# Designing a nanobody against an NlpC/P60 family protein: a walk through the mutations

The most distinctive residue at this site is an aspartate, the only acidic side chain in a patch built mostly from apolar strand residues and glycine-rich loops. A binder has to cover the greasy surface and also do something sensible around that charge.

The target is an NlpC/P60 family protein from Lactobacillaceae, and the sequence below may be only one domain of it. Proteins of this family commonly cut peptidoglycan in bacterial cell walls. The binder is a nanobody (VHH).

Nothing here was measured: the structures are models, and every statement about binding is a prediction resting on a computed estimate of the interface.

Target sequence: MGRVTTAQEGAGQRVSLDNLQPGDILFWGGAGASYHDAIYIGGGQYVHAPQPGESVKTASISSYFMPSFAVRVL

Starting nanobody: QVQLVESGGGLVQAGGSLRLSCTASGRTSSIRFMAWFRQAPGKERDRVSAIITAVGITWYHDSVKGRFTISRDNAKNTVYLQMNSLKPEDTAVYYCAAAAFSYYSGDSYYPYWGQGTQVTVSS

Here is the predicted structure of the unmutated complex.
Amino acid sequence: MGRVTTAQEGAGQRVSLDNLQPGDILFWGGAGASYHDAIYIGGGQYVHAPQPGESVKTASISSYFMPSFAVRVL
Amino acid sequence: QVQLVESGGGLVQAGGSLRLSCTASGRTSSIRFMAWFRQAPGKERDRVSAIITAVGITWYHDSVKGRFTISRDNAKNTVYLQMNSLKPEDTAVYYCAAAAFSYYSGDSYYPYWGQGTQVTVSS
Repeated sequence: MGRVTTAQEGAGQRVSLDNLQPGDILFWGGAGASYHDAIYIGGGQYVHAPQPGESVKTASISSYFMPSFAVRVL
Repeated sequence: QVQLVESGGGLVQAGGSLRLSCTASGRTSSIRFMAWFRQAPGKERDRVSAIITAVGITWYHDSVKGRFTISRDNAKNTVYLQMNSLKPEDTAVYYCAAAAFSYYSGDSYYPYWGQGTQVTVSS
């Protein structure tokens, strides 16, 4: 089933955190209320939006700061 | 606002190559996705390839895998589409598109579009 909205449900398919692929978008916070997102790059790692003029920053997915859900858009 | 300008289209014989360029200007710091679409006469516009600009992760439609390569030069706010082994069915107007949001696919996902560049592949 493909229900899609502009903000929360998006055009992409929700994917399990156990089946991430590079390019999946990770979200922290509830659907429609997320406060952080990042791009999964494989190997348990993600990059998040840098400030203008800053380098891309990488981080590892941690049990102490787990994403809430992911969406596959590519 | 973001403006996109494509270049590099033209007439080429089957089996030949072309490289398309798309340069973004304006408020480009929020752009996260850039893509190439194409539309042949009487057909719907289809996504050909896409790239996540900050990290270079790419996607290709099955019909172009192994023949087309998308790449980026972030310092110039430019993406390229290298099109090799061109076939008559690749004939279309090619459009560059860009998006700031990461939630969408399809052409409604991309609020910014170029004017298009014609690619014609003769047999």

Numbering is sequential along each chain, so it won't match standard antibody schemes. The aspartate is the target's Asp37, and in the starting model the binder's Arg32 (CDR1) formed a salt bridge with it. Phe33, also in CDR1, covered the target's Ile25 and Val73. In CDR2, Ile52, Ile57 and Trp59 gathered around the target's Leu74, with the two isoleucines also reaching Gly23. In CDR3, Tyr104 lay against Gly10 and Ala11. This was the first baseline, and each variant was compared with the best design up to that point.

## Y103W and Y104F

Both mutations sit in CDR3. Tyr103 made light contact with the target's Phe27, Val73 and nearby loop residues, while Tyr104 hydrogen-bonded to the backbone of Ala7 and lay against Gly10 and Ala11. With both changes in place, this binder is predicted to bind the target less strongly, so the baseline stayed. The model gave no reliable placement for the variant. One possible cost is the hydroxyl lost in Y104F, which had made that hydrogen bond, but the pair can't be separated.

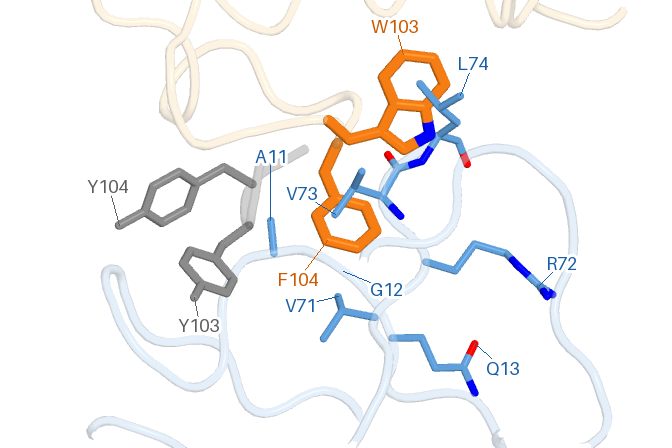
Close-up of Y103W and Y104F laid onto the earlier design's pose, with old side chains gray, new ones orange and target residues, including Gly12, Val73 and Leu74, blue. Here and below, any dashes link polar atoms that lie close in one sampled model; the text follows the consensus of the predictions, so the two can differ.

## Y103R and S105F

Here Tyr103 was changed again, along with Ser105, a CDR3 residue that only grazed the target's Ala11 and Val73. The target is predicted to associate with this variant about as readily as with the baseline, which was kept. The binder shifted in the model. Arg103 kept only a light touch on Phe27, while Phe105 settled against Ala31. That new apolar contact may have offset what was lost around position 103.

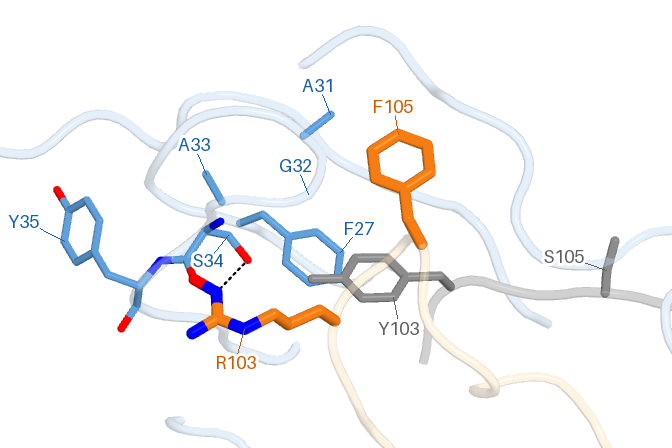
Close-up of Y103R and S105F, with the old binder laid onto the new pose, near the target's Phe27, Ala31 and Tyr35.

## R32K and S105G

R32K kept the positive charge facing Asp37 but changed the group carrying it, and S105G removed a small side chain with only slight contacts. Once both were made, the interaction was predicted to be preserved, roughly as in the baseline, which stayed in place. Yet neither new residue held a steady contact with the target, and the pose moved. The salt bridge may therefore have contributed less than it appears to, although the shift muddies that reading.

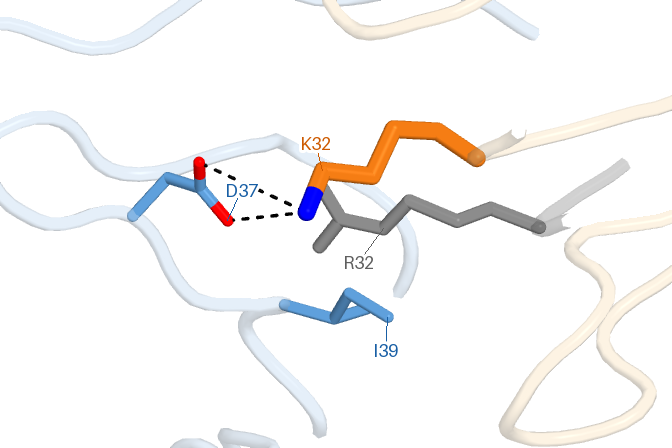
Close-up of R32K beside the target's Asp37 and Ile39.

## F33K and F101I

Phe33 covered the target's Ile25 and Val73, while Phe101, in CDR3, had no steady contact with the target. Due to F33K and F101I, the interaction is predicted to be reinforced, and this variant became the new baseline. In the shifted pose, Ile101 took over the contacts with Ile25 and Val73, and Lys33 hydrogen-bonded to the backbone of Val73. The likely gain is that apolar cover was kept while a polar contact was added. The two mutations were not tested apart.

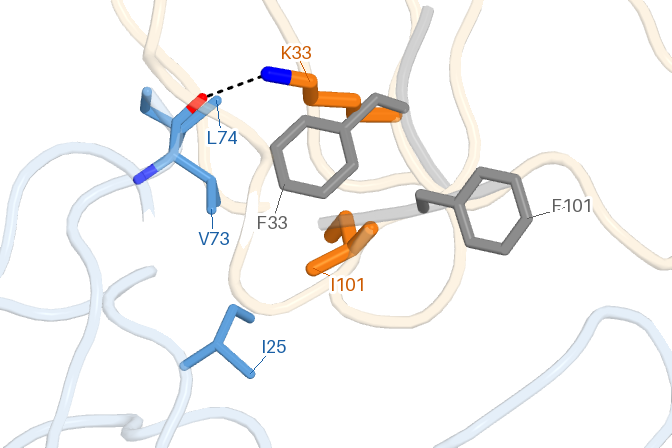
Close-up of F33K and F101I near the target's Ile25, Val73 and Leu74.

## K33H and D107P

The new Lys33 was replaced by histidine, and Asp107, a CDR3 residue resting against the target's Leu74, by proline. My annotation for this pair would be: probably a worse binder, going by the prediction. The baseline was unchanged. His33 lay against Val73 and Leu74 but lost the hydrogen bond, and Pro107 had no steady contact. The pose shifted so that Arg47 and Tyr109 gained target contacts while Ile101 lost Val73. The lost contacts may have outweighed the new ones.

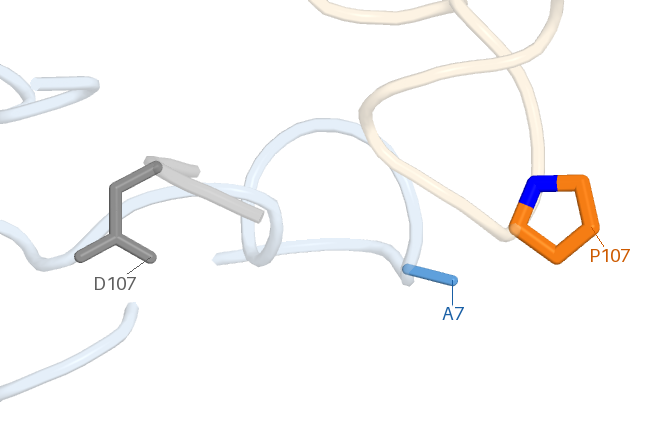
Close-up of D107P, with the old binder laid onto the new pose, near the target's Ala7.

## A50K and Y104H

Ala50, in CDR2, lightly touched the target's Leu74. Tyr104 now lay against Gln8 and hydrogen-bonded to it. The variant bearing A50K and Y104H was predicted to engage the target far less tightly than the baseline, which was retained. No dependable pose came out, so there are no new contacts to interpret. A long charged side chain beside apolar Leu74 is a plausible problem, but Y104H could be equally responsible.

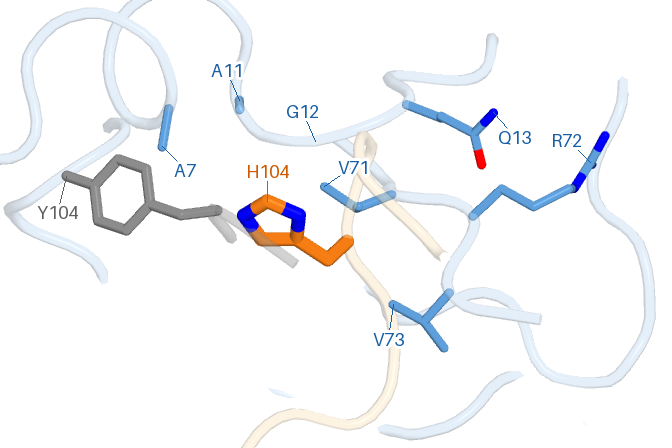
Close-up of Y104H laid onto the earlier design's pose, near the target's Ala7, Gly12 and Arg72.

## I51V and I57D

Both positions are in CDR2. Ile51 just reached the target's Leu74, whereas Ile57 was buried against Pro22, Gly23 and Ile41. If this binder is edited by I51V and I57D, it is predicted to bind the target much less strongly, and the baseline held. The model again gave no trustworthy placement. I51V is a mild change, so the likelier culprit is a negative charge where the target offers apolar surface, though that remains an inference.

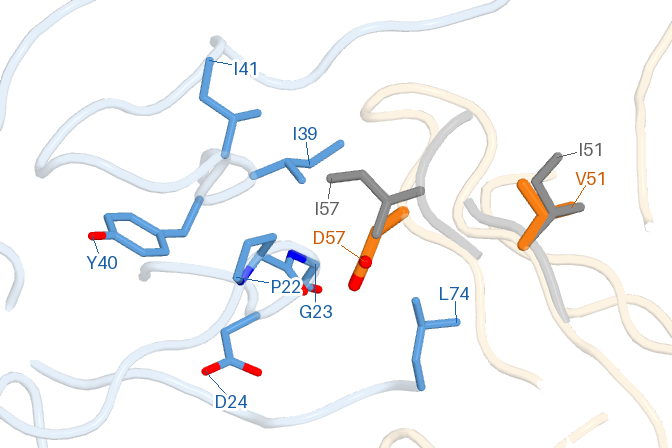
Close-up of I51V and I57D laid onto the earlier design's pose, near the target's Pro22, Ile41 and Leu74.

## R32N and Y103N

By this point Arg32 merely brushed the target's Pro50. Tyr103 rested on Phe27, and its backbone hydrogen-bonded with the backbone of Gly12. The target is predicted to associate with the R32N and Y103N variant about as readily as with the baseline, which was not replaced. Asn32 had no steady contact. Asn103 kept both of the tyrosine's interactions and added a side-chain hydrogen bond to the backbone of Gly10, which may explain why so little changed.

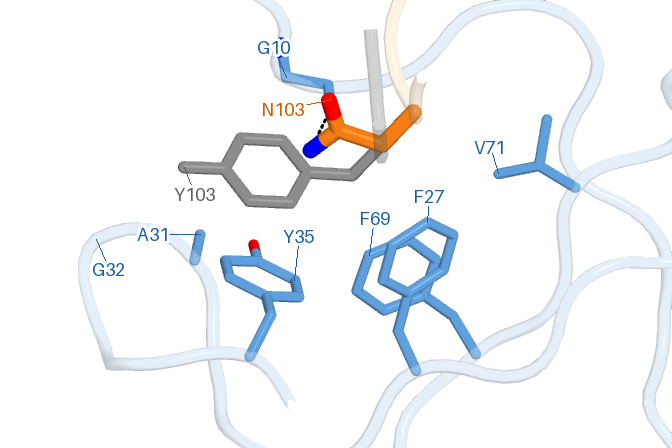
Close-up of Y103N near the target's Gly10, Phe27 and Phe69.

## I52Y and Y104H

Ile52, at the center of the CDR2 contact, sat against the target's Gly23, Ile39 and Leu74. Tyr104 was again changed to histidine, giving up its contacts with Gln8. Once I52Y and Y104H were made, the interaction was predicted to be severely undermined, and the baseline carried on. No reliable pose was available. Tyrosine is larger than isoleucine and may not fit the same space, but the pairing with Y104H leaves the cause open.

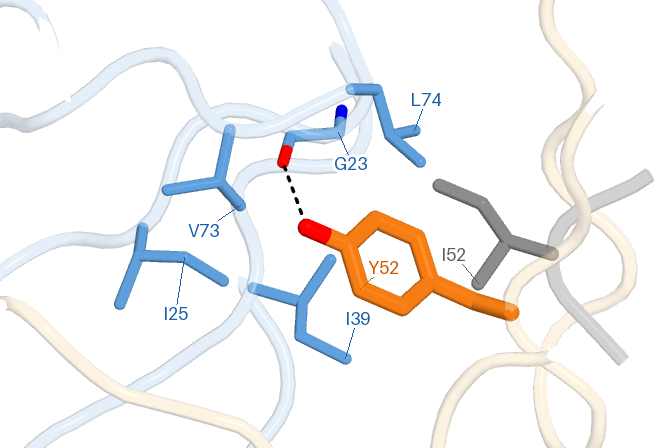
Close-up of I52Y near the target's Gly23, Ile39 and Leu74.

## S105M and D107T

Ser105 brushed the target's Arg72 and Val73, and Asp107 rested on Leu74. Due to S105M and D107T, the interaction is predicted to be reinforced, and this variant became the baseline. Met105 made light contacts with Ala11, Gly12 and Val71, while Thr107 covered Arg72, Val73 and Leu74. Threonine puts no charge against Val73 and Leu74 yet keeps a polar group, which may suit this mixed edge. How much each mutation contributed is unknown.

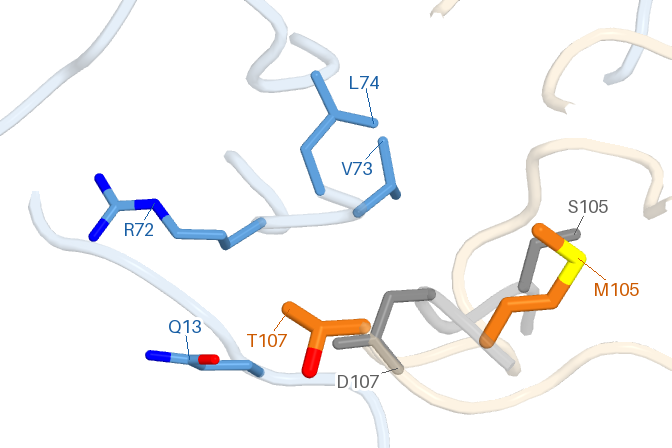
Close-up of S105M and D107T near the target's Gln13, Arg72, Val73 and Leu74.

## R32V and Y103W

Arg32 had no steady contact left, and Tyr103 now sat against the target's Ala31, Phe69 and Val71. Annotated from the prediction, R32V with Y103W is probably a better binder, and it became the new baseline. Trp103 covered Phe27, Ala31, Gly32 and Phe69, while Val32 lightly touched Ile25 and Ile39. Met105 also gained a backbone-to-backbone hydrogen bond with Gln13. A broad aromatic side chain suits this apolar, partly aromatic pocket, a plausible reason for the gain, though R32V came with it.

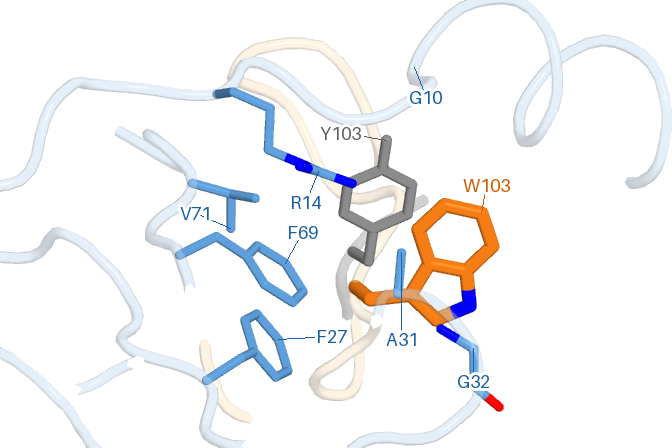
Close-up of Y103W near the target's Phe27, Ala31, Gly32 and Phe69.

## T107L and Y112F

Thr107 lay over the target's Arg72, Val73 and Leu74, while Tyr112, late in CDR3, had no steady target contact. The variant bearing T107L and Y112F was predicted to engage the target far less tightly than the baseline, which remained. Leu107 kept all three contacts and added Gln13, and Phe112 still touched nothing on the target. The contacts don't explain so large a drop.

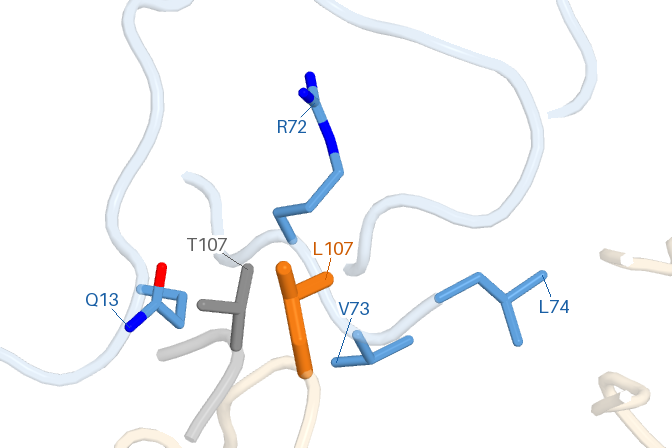
Close-up of T107L near the target's Gln13, Arg72, Val73 and Leu74.

## V55A and I57T

Val55, in CDR2, covered the target's Ile41 and Val47. Ile57 covered Pro22, Gly23, Ile41 and Leu74. With V55A and I57T, the binder is predicted to bind the target far less strongly, so the baseline stood. Ala55 reached only Pro22. Thr57 kept Leu74 and hydrogen-bonded to the backbone of Pro22, but contact with Ile41 and Val47 was gone. Losing that apolar cover is the likely cost, and one polar contact didn't appear to repay it.

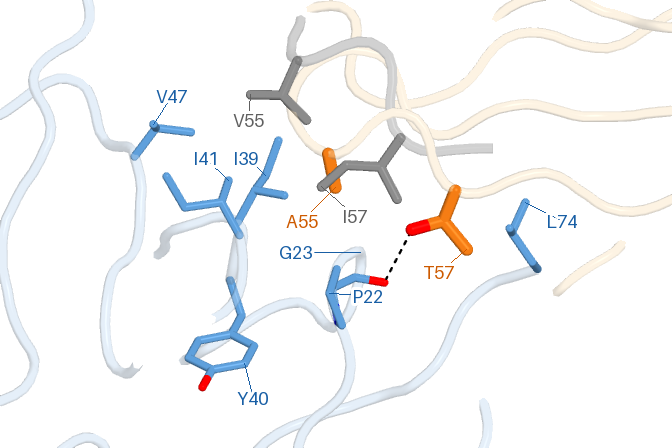
Close-up of V55A and I57T near the target's Pro22, Ile41, Val47 and Leu74.

## A50L and G106S

Ala50 still only grazed the target's Leu74, and Gly106, in CDR3, lightly touched Gln13, Arg72 and Val73. The target is predicted to associate with the A50L and G106S variant far less readily than with the baseline, which was kept. No reliable pose was produced. Both mutations add bulk at positions already close to the target, so crowding is possible, but the model can't confirm it.

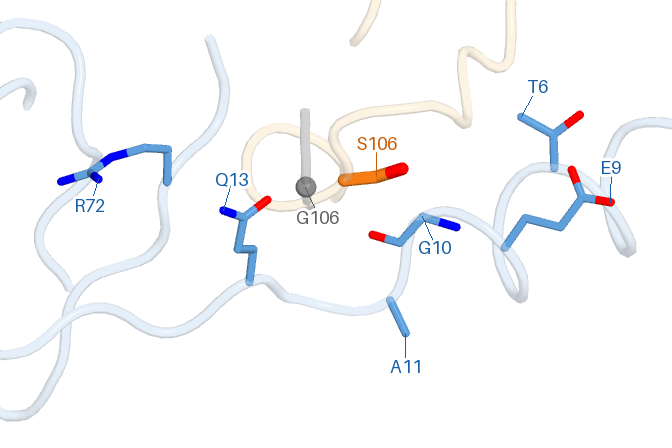
Close-up of G106S laid onto the earlier design's pose, near the target's Gly10, Gln13 and Arg72.

## V55L and I101R

Val55 again faced the target's Ile41 and Val47, while Ile101 lay against Ile25 and Asp37. Once V55L and I101R were made, the interaction was predicted to be badly undermined, leaving the baseline as it was. Leu55 touched Ile39 and Val47, but Arg101 found no steady contact, not even with acidic Asp37. The pose shifted, and Lys33 lost Val73 while Trp103 lost Phe27. Replacing an apolar side chain with a charged one beside Ile25 may be the main cost.

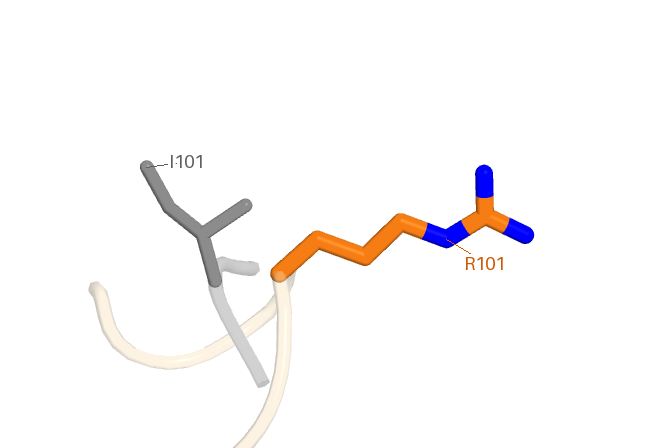
Close-up of I101R, with the old binder laid onto the new pose and no target residue close enough to be drawn.

## Y109N and Y112M

Tyr109, in CDR3, rested against the target's Gly10, and Tyr112 still had no steady target contact. Due to Y109N and Y112M, the interaction is predicted to be undermined, and the baseline was unchanged. Neither Asn109 nor Met112 held a steady contact. The loss of tyrosine's broad ring over Gly10 is a reasonable explanation, although Y112M can't be excluded.

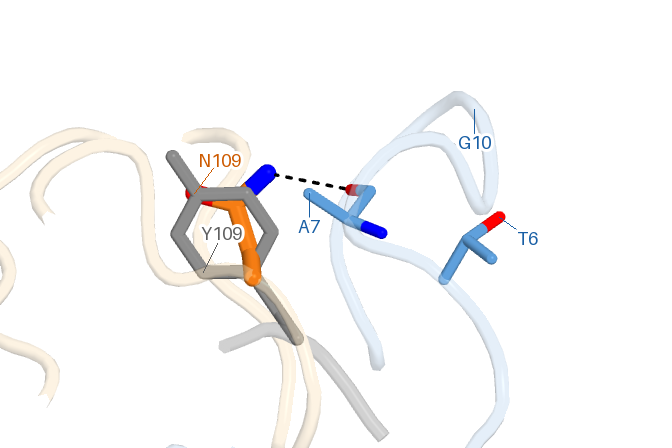
Close-up of Y109N near the target's Thr6, Ala7 and Gly10.

## W103F and M105G

Trp103 filled the pocket formed by the target's Phe27, Ala31, Gly32 and Phe69. Met105 covered Val73 and hydrogen-bonded, backbone to backbone, with Gln13. My annotation, from the prediction, is probably a much worse binder, so the baseline held. The pose shifted, Phe103 only skimmed Gln8, and Gly105 had no steady contact. Ile101 also lost Ile25 and Asp37. Less apolar surface at both positions probably contributed, but their shares can't be separated.

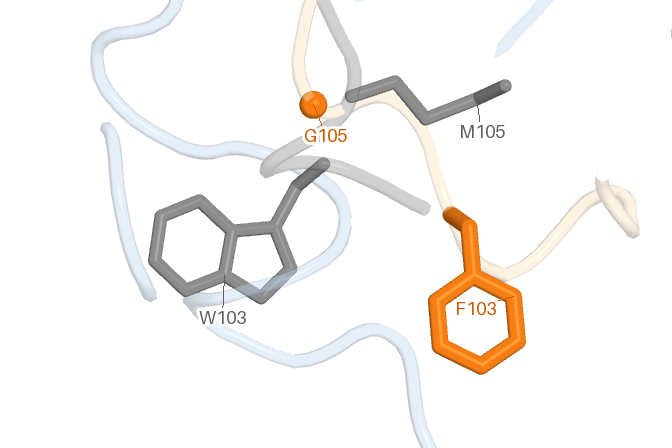
Close-up of W103F and M105G, with the old binder laid onto the new pose and no target residue close enough to be drawn.

## The overall best design

The best design overall is the R32V and Y103W variant, which also carries F33K, F101I, S105M and D107T. It is predicted to bind far better than the starting nanobody, with moderate confidence in the modelled interface.

Final nanobody: QVQLVESGGGLVQAGGSLRLSCTASGRTSSIVKMAWFRQAPGKERDRVSAIITAVGITWYHDSVKGRFTISRDNAKNTVYLQMNSLKPEDTAVYYCAAAAISWYMGTSYYPYWGQGTQVTVSS

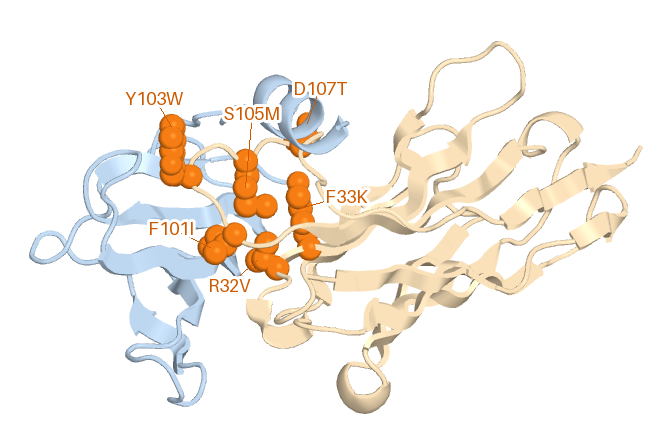
The whole final complex, with the target pale blue, the binder pale orange and the side chains that differ from the start shown as orange spheres.

## What this target wants from a binder

The predictions favor an apolar CDR2 surface. Ile52, Val55 and Ile57 cover the target's Gly23, Ile39, Ile41, Val47 and Leu74, and every variant that changed one of them was predicted to be far worse. Avoid charge or lost bulk at 57, and keep Ala50 small, since both larger replacements appeared in poorly ranked pairs.

In CDR3, position 103 favors a broad aromatic against Phe27 and Phe69. Tryptophan did well only in the later pose, and arginine and asparagine were roughly neutral in earlier ones. Position 101 favors isoleucine near Ile25, and 105 favors methionine near Val73. Threonine is the best residue tried at 107, where leucine fared badly despite good contacts. Tyr104 and Tyr109 are best left alone, with the caveat that neither was tested by itself.

In CDR1, Lys33 is favored for its hydrogen bond to the backbone of Val73. Asp37 looks like an obvious partner for a positive charge, yet the best design has valine at 32 and no salt bridge there. The predictions favor covering the apolar surface around that aspartate over chasing its charge.